Scientist: The target is translation initiation factor 1A: MKKSNNKNNHKNNHNNNQGGENIRVRSPRRGEIPGVVEQILGHGKLKVRCNDKQIRLCRIPGKMKKRIWIREGDVVLVKPWDFQSDEKADVIWRYTRTEANYLERRGFLKI

The starting nanobody, numbered sequentially, is: EVQLVESGGGLVQPGGSLRLSCAASGFTFRAYSMSWVRQAPGKGLEWIGRIGIIGSTYYNPSLKSLVTISRDNSKNTLYLQMNSLRAEDTATYYCARVLWYDPDDDNGLDGLDYWGQGTTVTVSS

In silico complex, binder last:
């Protein structure tokens, strides 16, 4: 068993090679948008400024809240709701600072 | 109320160095990319560079060797270090908040939604 339930923290590689780790960054899929947490609103809600120039009220799913601590300035991946897609989204991933740095340097962030 | 207040300008001799500061308040500083822009007397705006939310820096190629941008999120402060100053570096220097930018078509001046009032740097013997 991997040492963590969170496979999204770059622990998918069976090798114990940690010194020169390639960064496996969760790539946005169709309908998924990176953004930065501008404000923590409480009650599992965030104000997120997104790559598509929309500011969304985002919720953190309950299962994620128990595993992941999200702070202002974190880069997240969100999936807009089918209804009110310009205003509402769910958080589906929180990038580590190393992952976010990779996204920033590669030009994937527009925020 | 978003506020950006530049400081550290003044008179400096050619070849000298100067560090400008930009104190930010009224918003979550660490969640925003920030830029420096300058305007020489009688000239248009010239983008100096940008620092991202994670700390990556991007510079106007013509100024890259002369400037360094840094930020201290614990102090809500943006910095511009300038070295080997010349008379043509005489300008008003502005910090600005970046709302959005296009990394593929980045002239550096788009997407700046709030600006400070500027601090003037004069390079003269």
């Amino acid at each position: 068993m991997k040492k963590s339930n969170n496979k999204n923290n770059h622990k998918n590689n069976h090798n114990n090679n940690q010194g020169g780790e390639n960064i496996r960054v969760r790539s946005p899929r169709r309908g998924e948008i990176p953004g930065v947490v501008e404000q923590i609103l409480g009650h599992g809600k965030l104000k997120v400024r997104c790559n598509d120039k929309q500011i969304r009220l985002c919720r953190i799913p309950g299962k994620m809240k128990k595993r992941i601590w999200i702070r202002e300035g974190d880069v997240v991946l969100v999936k807009p709701w089918d209804f009110q897609s310009d205003e509402k989204a769910d958080v589906i991933w929180r990038y580590t600072r190393t992952e976010a740095n990779y996204l920033e340097r590669r030009g994937f962030l527009k925020i | 109320e978003v506020q950006l207040v530049e400081s550290g300008g003044g008179l400096v001799q050619p070849g000298g160095s100067l560090r400008l500061s930009c104190a930010a308040s009224g918003f979550t500083f660490r969640a925003y990319s920030m830029s420096w822009v300058r305007q020489a007397p009688g000239k248009g705006l010239e983008w100096i560079g940008r620092i991202g939310i994670i700390g990556s820096t991007y510079y106007n190629p013509s100024l890259k060797s002369l400037v360094t941008i840094s930020r201290d999120n614990s102090k809500n402060t943006l910095y511009l270090q300038m070295n080997s100053l010349r008379a043509e570096d005489t300008a008003t220097y502005y910090c600005a908040r970046v709302l959005w930018y296009d990394p593929d078509d980045d002239n550096g001046l788009d997407g700046l939604d709030y600006w400070g009032q500027g601090t003037t740097v004069t390079v003269s013997s």

Colleague: All structures and effects on binding are computed estimates, untested by experiment.

Scientist: What does the first round's edit, Y101E in the binder's CDR3, do?

Colleague: Predicted affinity is much lower than for the starting design. Y101 hydrogen-bonds to the target's L109 backbone and rests against K110 and I111. Glutamate keeps only the K110 contacts, and the binder's P103 loses its packing too, suggesting that tyrosine helps seat this loop.

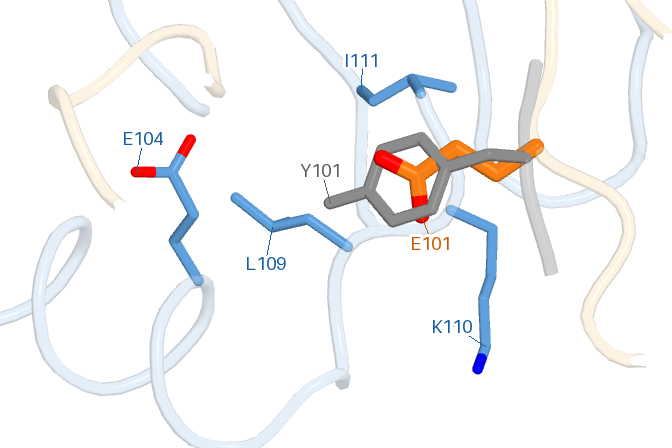
Y101E is shown with the old side chain gray, the new one orange, and target residues E104, L109, K110 and I111 blue. Each close-up shows one of several predicted models, with close polar atoms joined by dashes; a bond that most other predictions lack is treated as absent in the text.

Scientist: And I53T, in CDR2?

Colleague: It lowers predicted affinity sharply. Isoleucine lies against the target's V36, which the smaller, polar threonine hardly reaches. Backbone hydrogen bonds from binder residues 53 through 56 to the target's E104 also disappear, so hydrophobic contact here may position the loop.

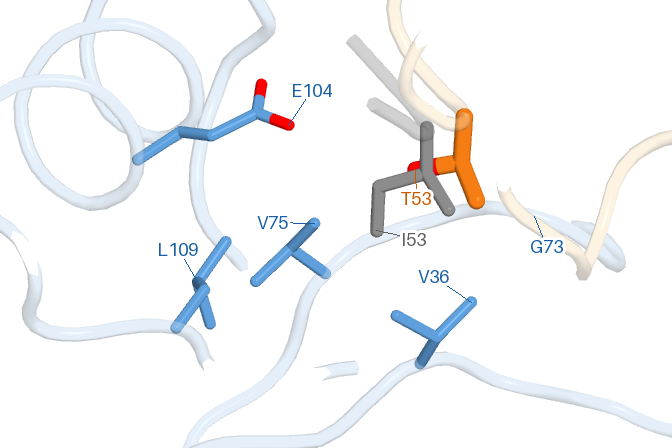
I53T is shown with target residues V36, V75 and E104.

Scientist: What happens with Y101R?

Colleague: Predicted affinity is lower. Like glutamate, arginine holds on to the target's K110 but loses L109 and I111. Since opposite charges both cost something, the missing tyrosine is the likely common cause.

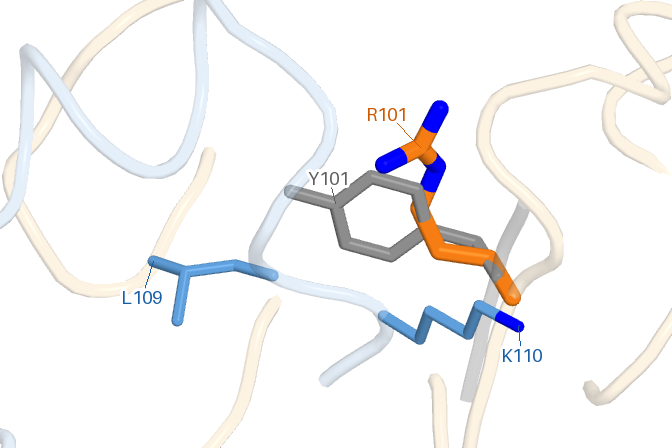
Y101R is shown near target residues L109 and K110, with the old binder overlaid on the new pose.

Scientist: How about G52S and G55N together in CDR2?

Colleague: Predicted affinity is about the same, so the starting design stays. The binder's S52 and Y58 gain hydrogen bonds to the target's E104, while the backbone at binder positions 53 through 55 loses its bonds to that residue. The changes may offset each other.

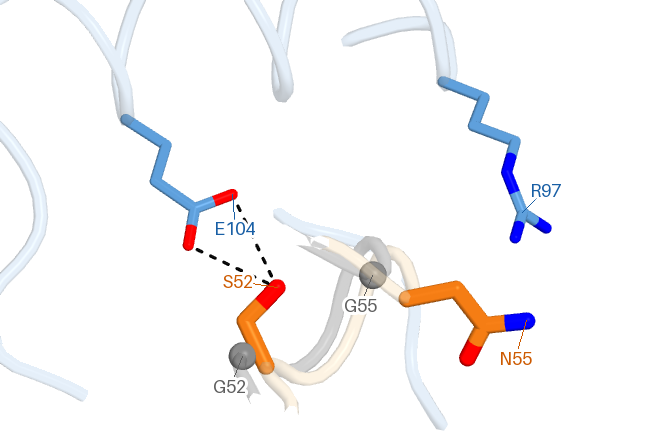
G52S and G55N are shown with target residues R97 and E104.

Scientist: What does R30K do in CDR1?

Colleague: It leaves predicted affinity essentially unchanged and is not kept. Lysine preserves the positive charge and the contact with the target's E72, though the pose shifts and contact with G73 goes.

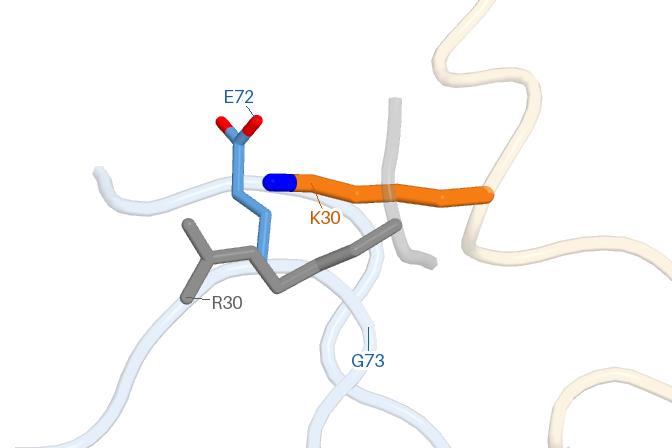
R30K is shown beside target residues E72 and G73.

Scientist: And I53L?

Colleague: Predicted affinity is higher, making this the best design so far. Leucine keeps the contact with the target's V36 and the backbone bond to E104, and also reaches I111. Its different branching may fit this hydrophobic patch better. Elsewhere, the binder's T28 gains a hydrogen bond to the target's E72.

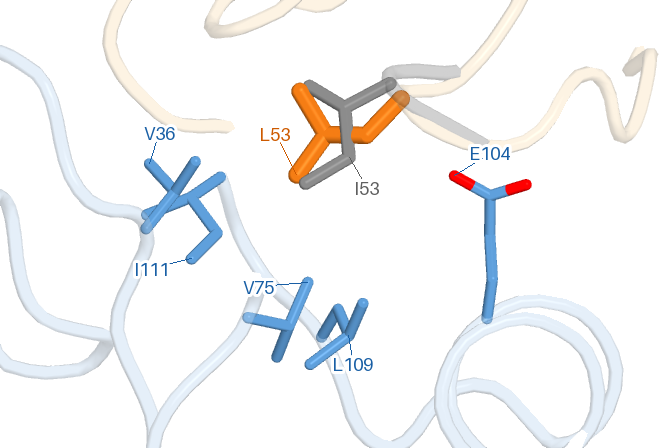
I53L is shown with target residues V36, E104 and I111.

Scientist: With L53 in place, what comes of Y32W in CDR1?

Colleague: That gives lower predicted affinity. Both rings lie against the target's E38 and R49, but only tyrosine hydrogen-bonds to E38. The binder's W100 also loses its packing against the target's R49, so the larger ring may disturb its neighbors.

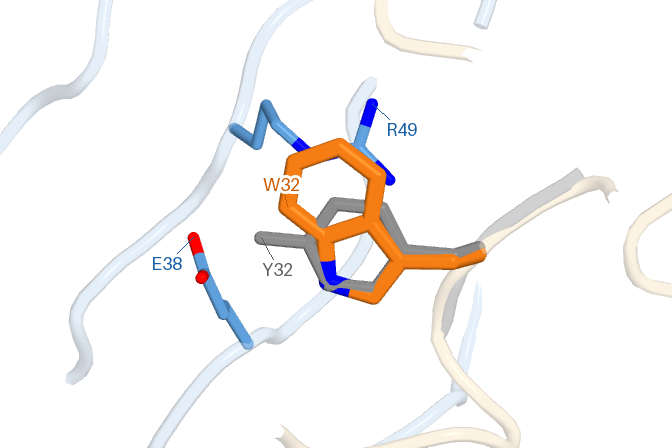
Y32W is shown with target residues E38 and R49.

Scientist: What about pairing T28Y in CDR1 with W100L in CDR3?

Colleague: Predicted affinity is far lower. In the best design so far, T28 hydrogen-bonds to the target's E72 and E38 backbone, while W100 lies against the target's R49, K53 and I55 and bonds to the C50 backbone. The variant cannot be placed reliably, so its contacts are unknown, and neither edit can be blamed alone.

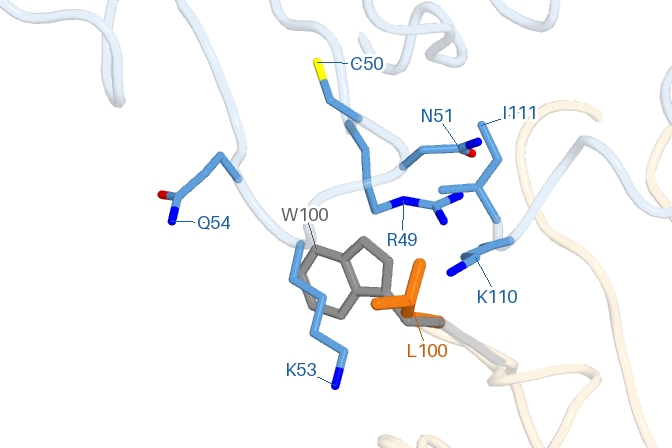
W100L is shown near target residues R49, C50 and K53, with the variant overlaid on the earlier pose.

Scientist: And W100Y by itself?

Colleague: This time predicted affinity is higher, and Y100 is carried forward with L53. Tyrosine still rests against the target's R49 and K53, but trades I55 for I111 and bonds to the backbone of K53 instead of C50. An aromatic ring plausibly suits the long arginine and lysine side chains, with the hydroxyl supplying a polar anchor.

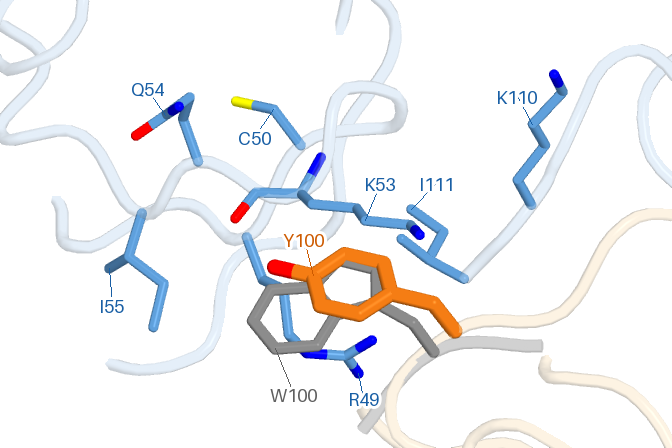
W100Y is shown with target residues R49, C50, K53, I55 and I111.

Scientist: What does Y100D do at that same position?

Colleague: Predicted affinity drops steeply. Of tyrosine's contacts, aspartate retains only packing against the target's K53, and the binder's Y101 loses its backbone bond to the target's K110. Even beside basic residues, a negative charge apparently cannot replace the ring.

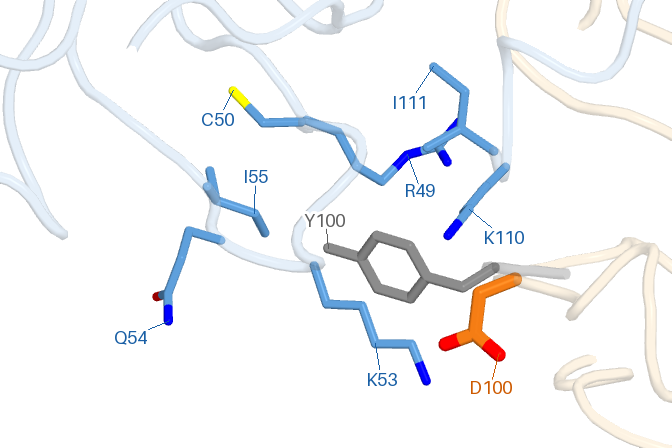
Y100D is shown with target residues R49, K53, K110 and I111.

Scientist: How does S33R in CDR1 fare?

Colleague: Its predicted affinity is much lower. Serine hydrogen-bonds to the target's I111 backbone. Arginine keeps that bond, adding another to the L109 backbone and a salt bridge to E104. However, the binder's L53 loses the target's I111, and the binder's I54 loses the target's E104, which suggests that the long side chain crowds CDR2.

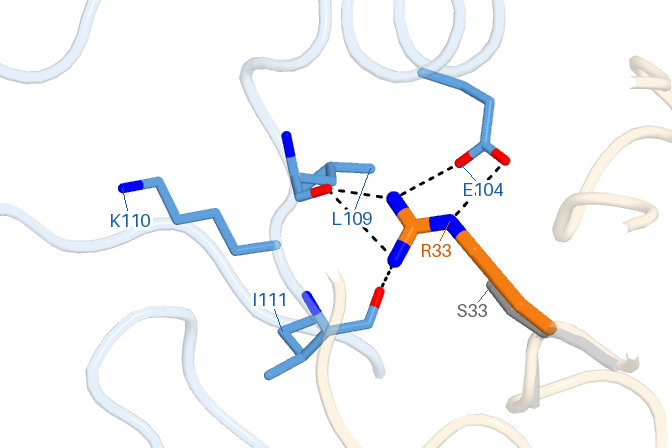
S33R is shown with target residues E104, L109 and I111.

Scientist: And D104W, in the binder's CDR3?

Colleague: Predicted affinity hardly moves, so the edit is left behind. Aspartate has no stable target contact, whereas tryptophan lies against the target's G107 and bonds to its backbone. The binder's Y101 loses packing against the target's L109, perhaps cancelling the gain.

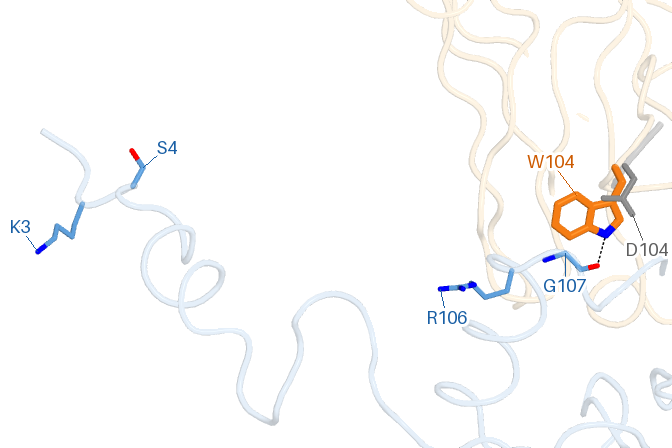
D104W is shown with target residues K3, S4, R106 and G107.

Scientist: What about I54E in CDR2?

Colleague: Predicted affinity is far lower. Isoleucine sits along a target helix, touching R97, A100, N101 and E104. No dependable pose emerges for glutamate, so repulsion from the target's E104 is only a possible explanation.

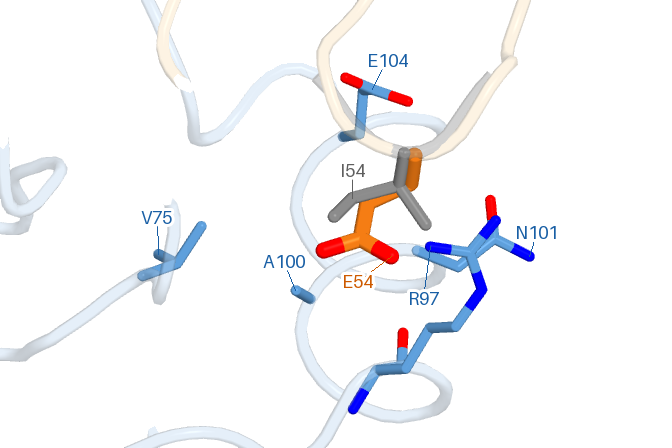
I54E is shown near target residues R97, A100, N101 and E104, with the variant overlaid on the earlier pose.

Scientist: What does R30S change?

Colleague: Predicted affinity stays about level, and R30 is retained. Serine only grazes the target's E72 and G73, where arginine makes contact, but it also removes a positive charge near the target's R71. Those effects may balance.

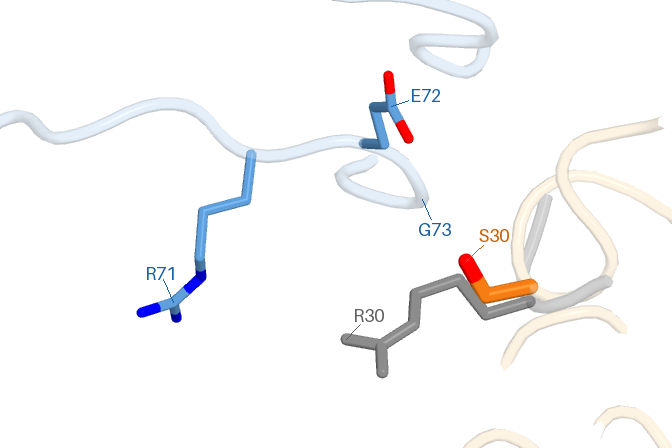
R30S is shown with target residues R71, E72 and G73.

Scientist: And S33F?

Colleague: It makes predicted affinity much lower. Phenylalanine touches the target's E104 and I111 but gives up serine's hydrogen bond. The binder's L53 again loses the target's I111, and the binder's G55 and S56 lose backbone bonds to the target's E104. As with arginine, bulk seems to be the problem.

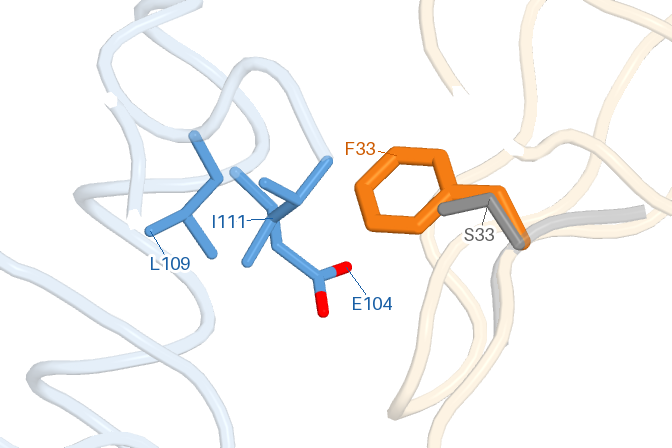
S33F is shown with target residues E104, L109 and I111.

Scientist: How does a round combining I54A and Y58A in CDR2 turn out?

Colleague: Predicted affinity is higher, and both edits are kept. A54 gives up the target's R97 but stays against A100, N101 and E104, and its backbone gains a hydrogen bond to N101. A58 loses tyrosine's bond to the target's E104 backbone and has no lasting contact. CDR1 adjusts too: R30 gains a salt bridge to the target's D74, while T28 loses its bond to the target's E38. Smaller side chains may let CDR2 settle against the helix, but neither edit can be credited alone.

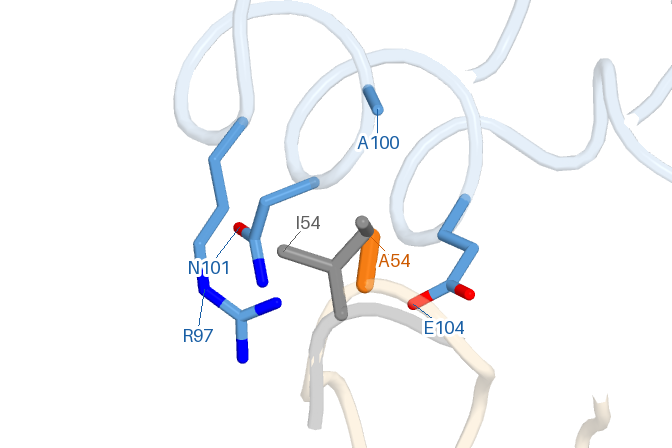
I54A is shown with target residues R97, A100, N101 and E104.

Scientist: Which design is best overall?

Colleague: The one carrying I53L, I54A, Y58A and W100Y. Its predicted affinity is far higher than the starting design's, and its interface is modeled with confidence.

Its sequence is: EVQLVESGGGLVQPGGSLRLSCAASGFTFRAYSMSWVRQAPGKGLEWIGRIGLAGSTAYNPSLKSLVTISRDNSKNTLYLQMNSLRAEDTATYYCARVLYYDPDDDNGLDGLDYWGQGTTVTVSS

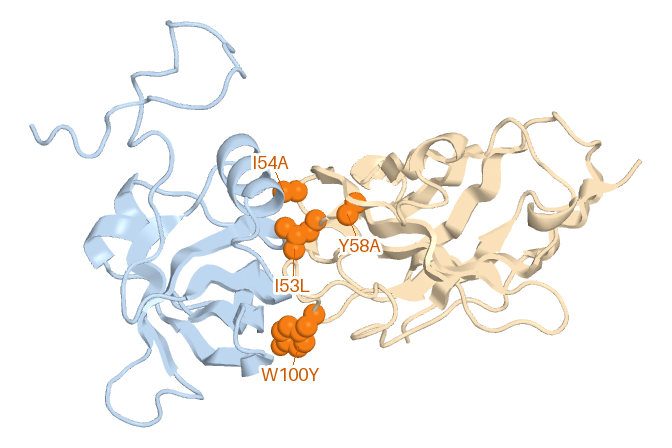
The final complex is shown with the target pale blue, the binder pale orange, and side chains that differ from the start as orange spheres.

Scientist: So what does this target want from a binder?

Colleague: In CDR3, the predictions favor tyrosine at 100, against the target's R49, K53 and I111, and at 101, along the target's L109 to I111. In CDR2, they favor hydrophobic leucine at 53, spanning the target's V36 and I111, and a backbone positioned to hydrogen-bond to the target's E104. Alanines at 54 and 58 are favored as a pair. In CDR1, they favor a small serine at 33 and a tyrosine at 32 that bonds to the target's E38, while binder position 30 tolerates lysine or serine.

The predictions argue against bulk at binder position 33, a small polar residue at 53, an acidic one at 54 or 100, and either charge at 101. Added contacts do not reliably raise predicted affinity when they displace existing ones.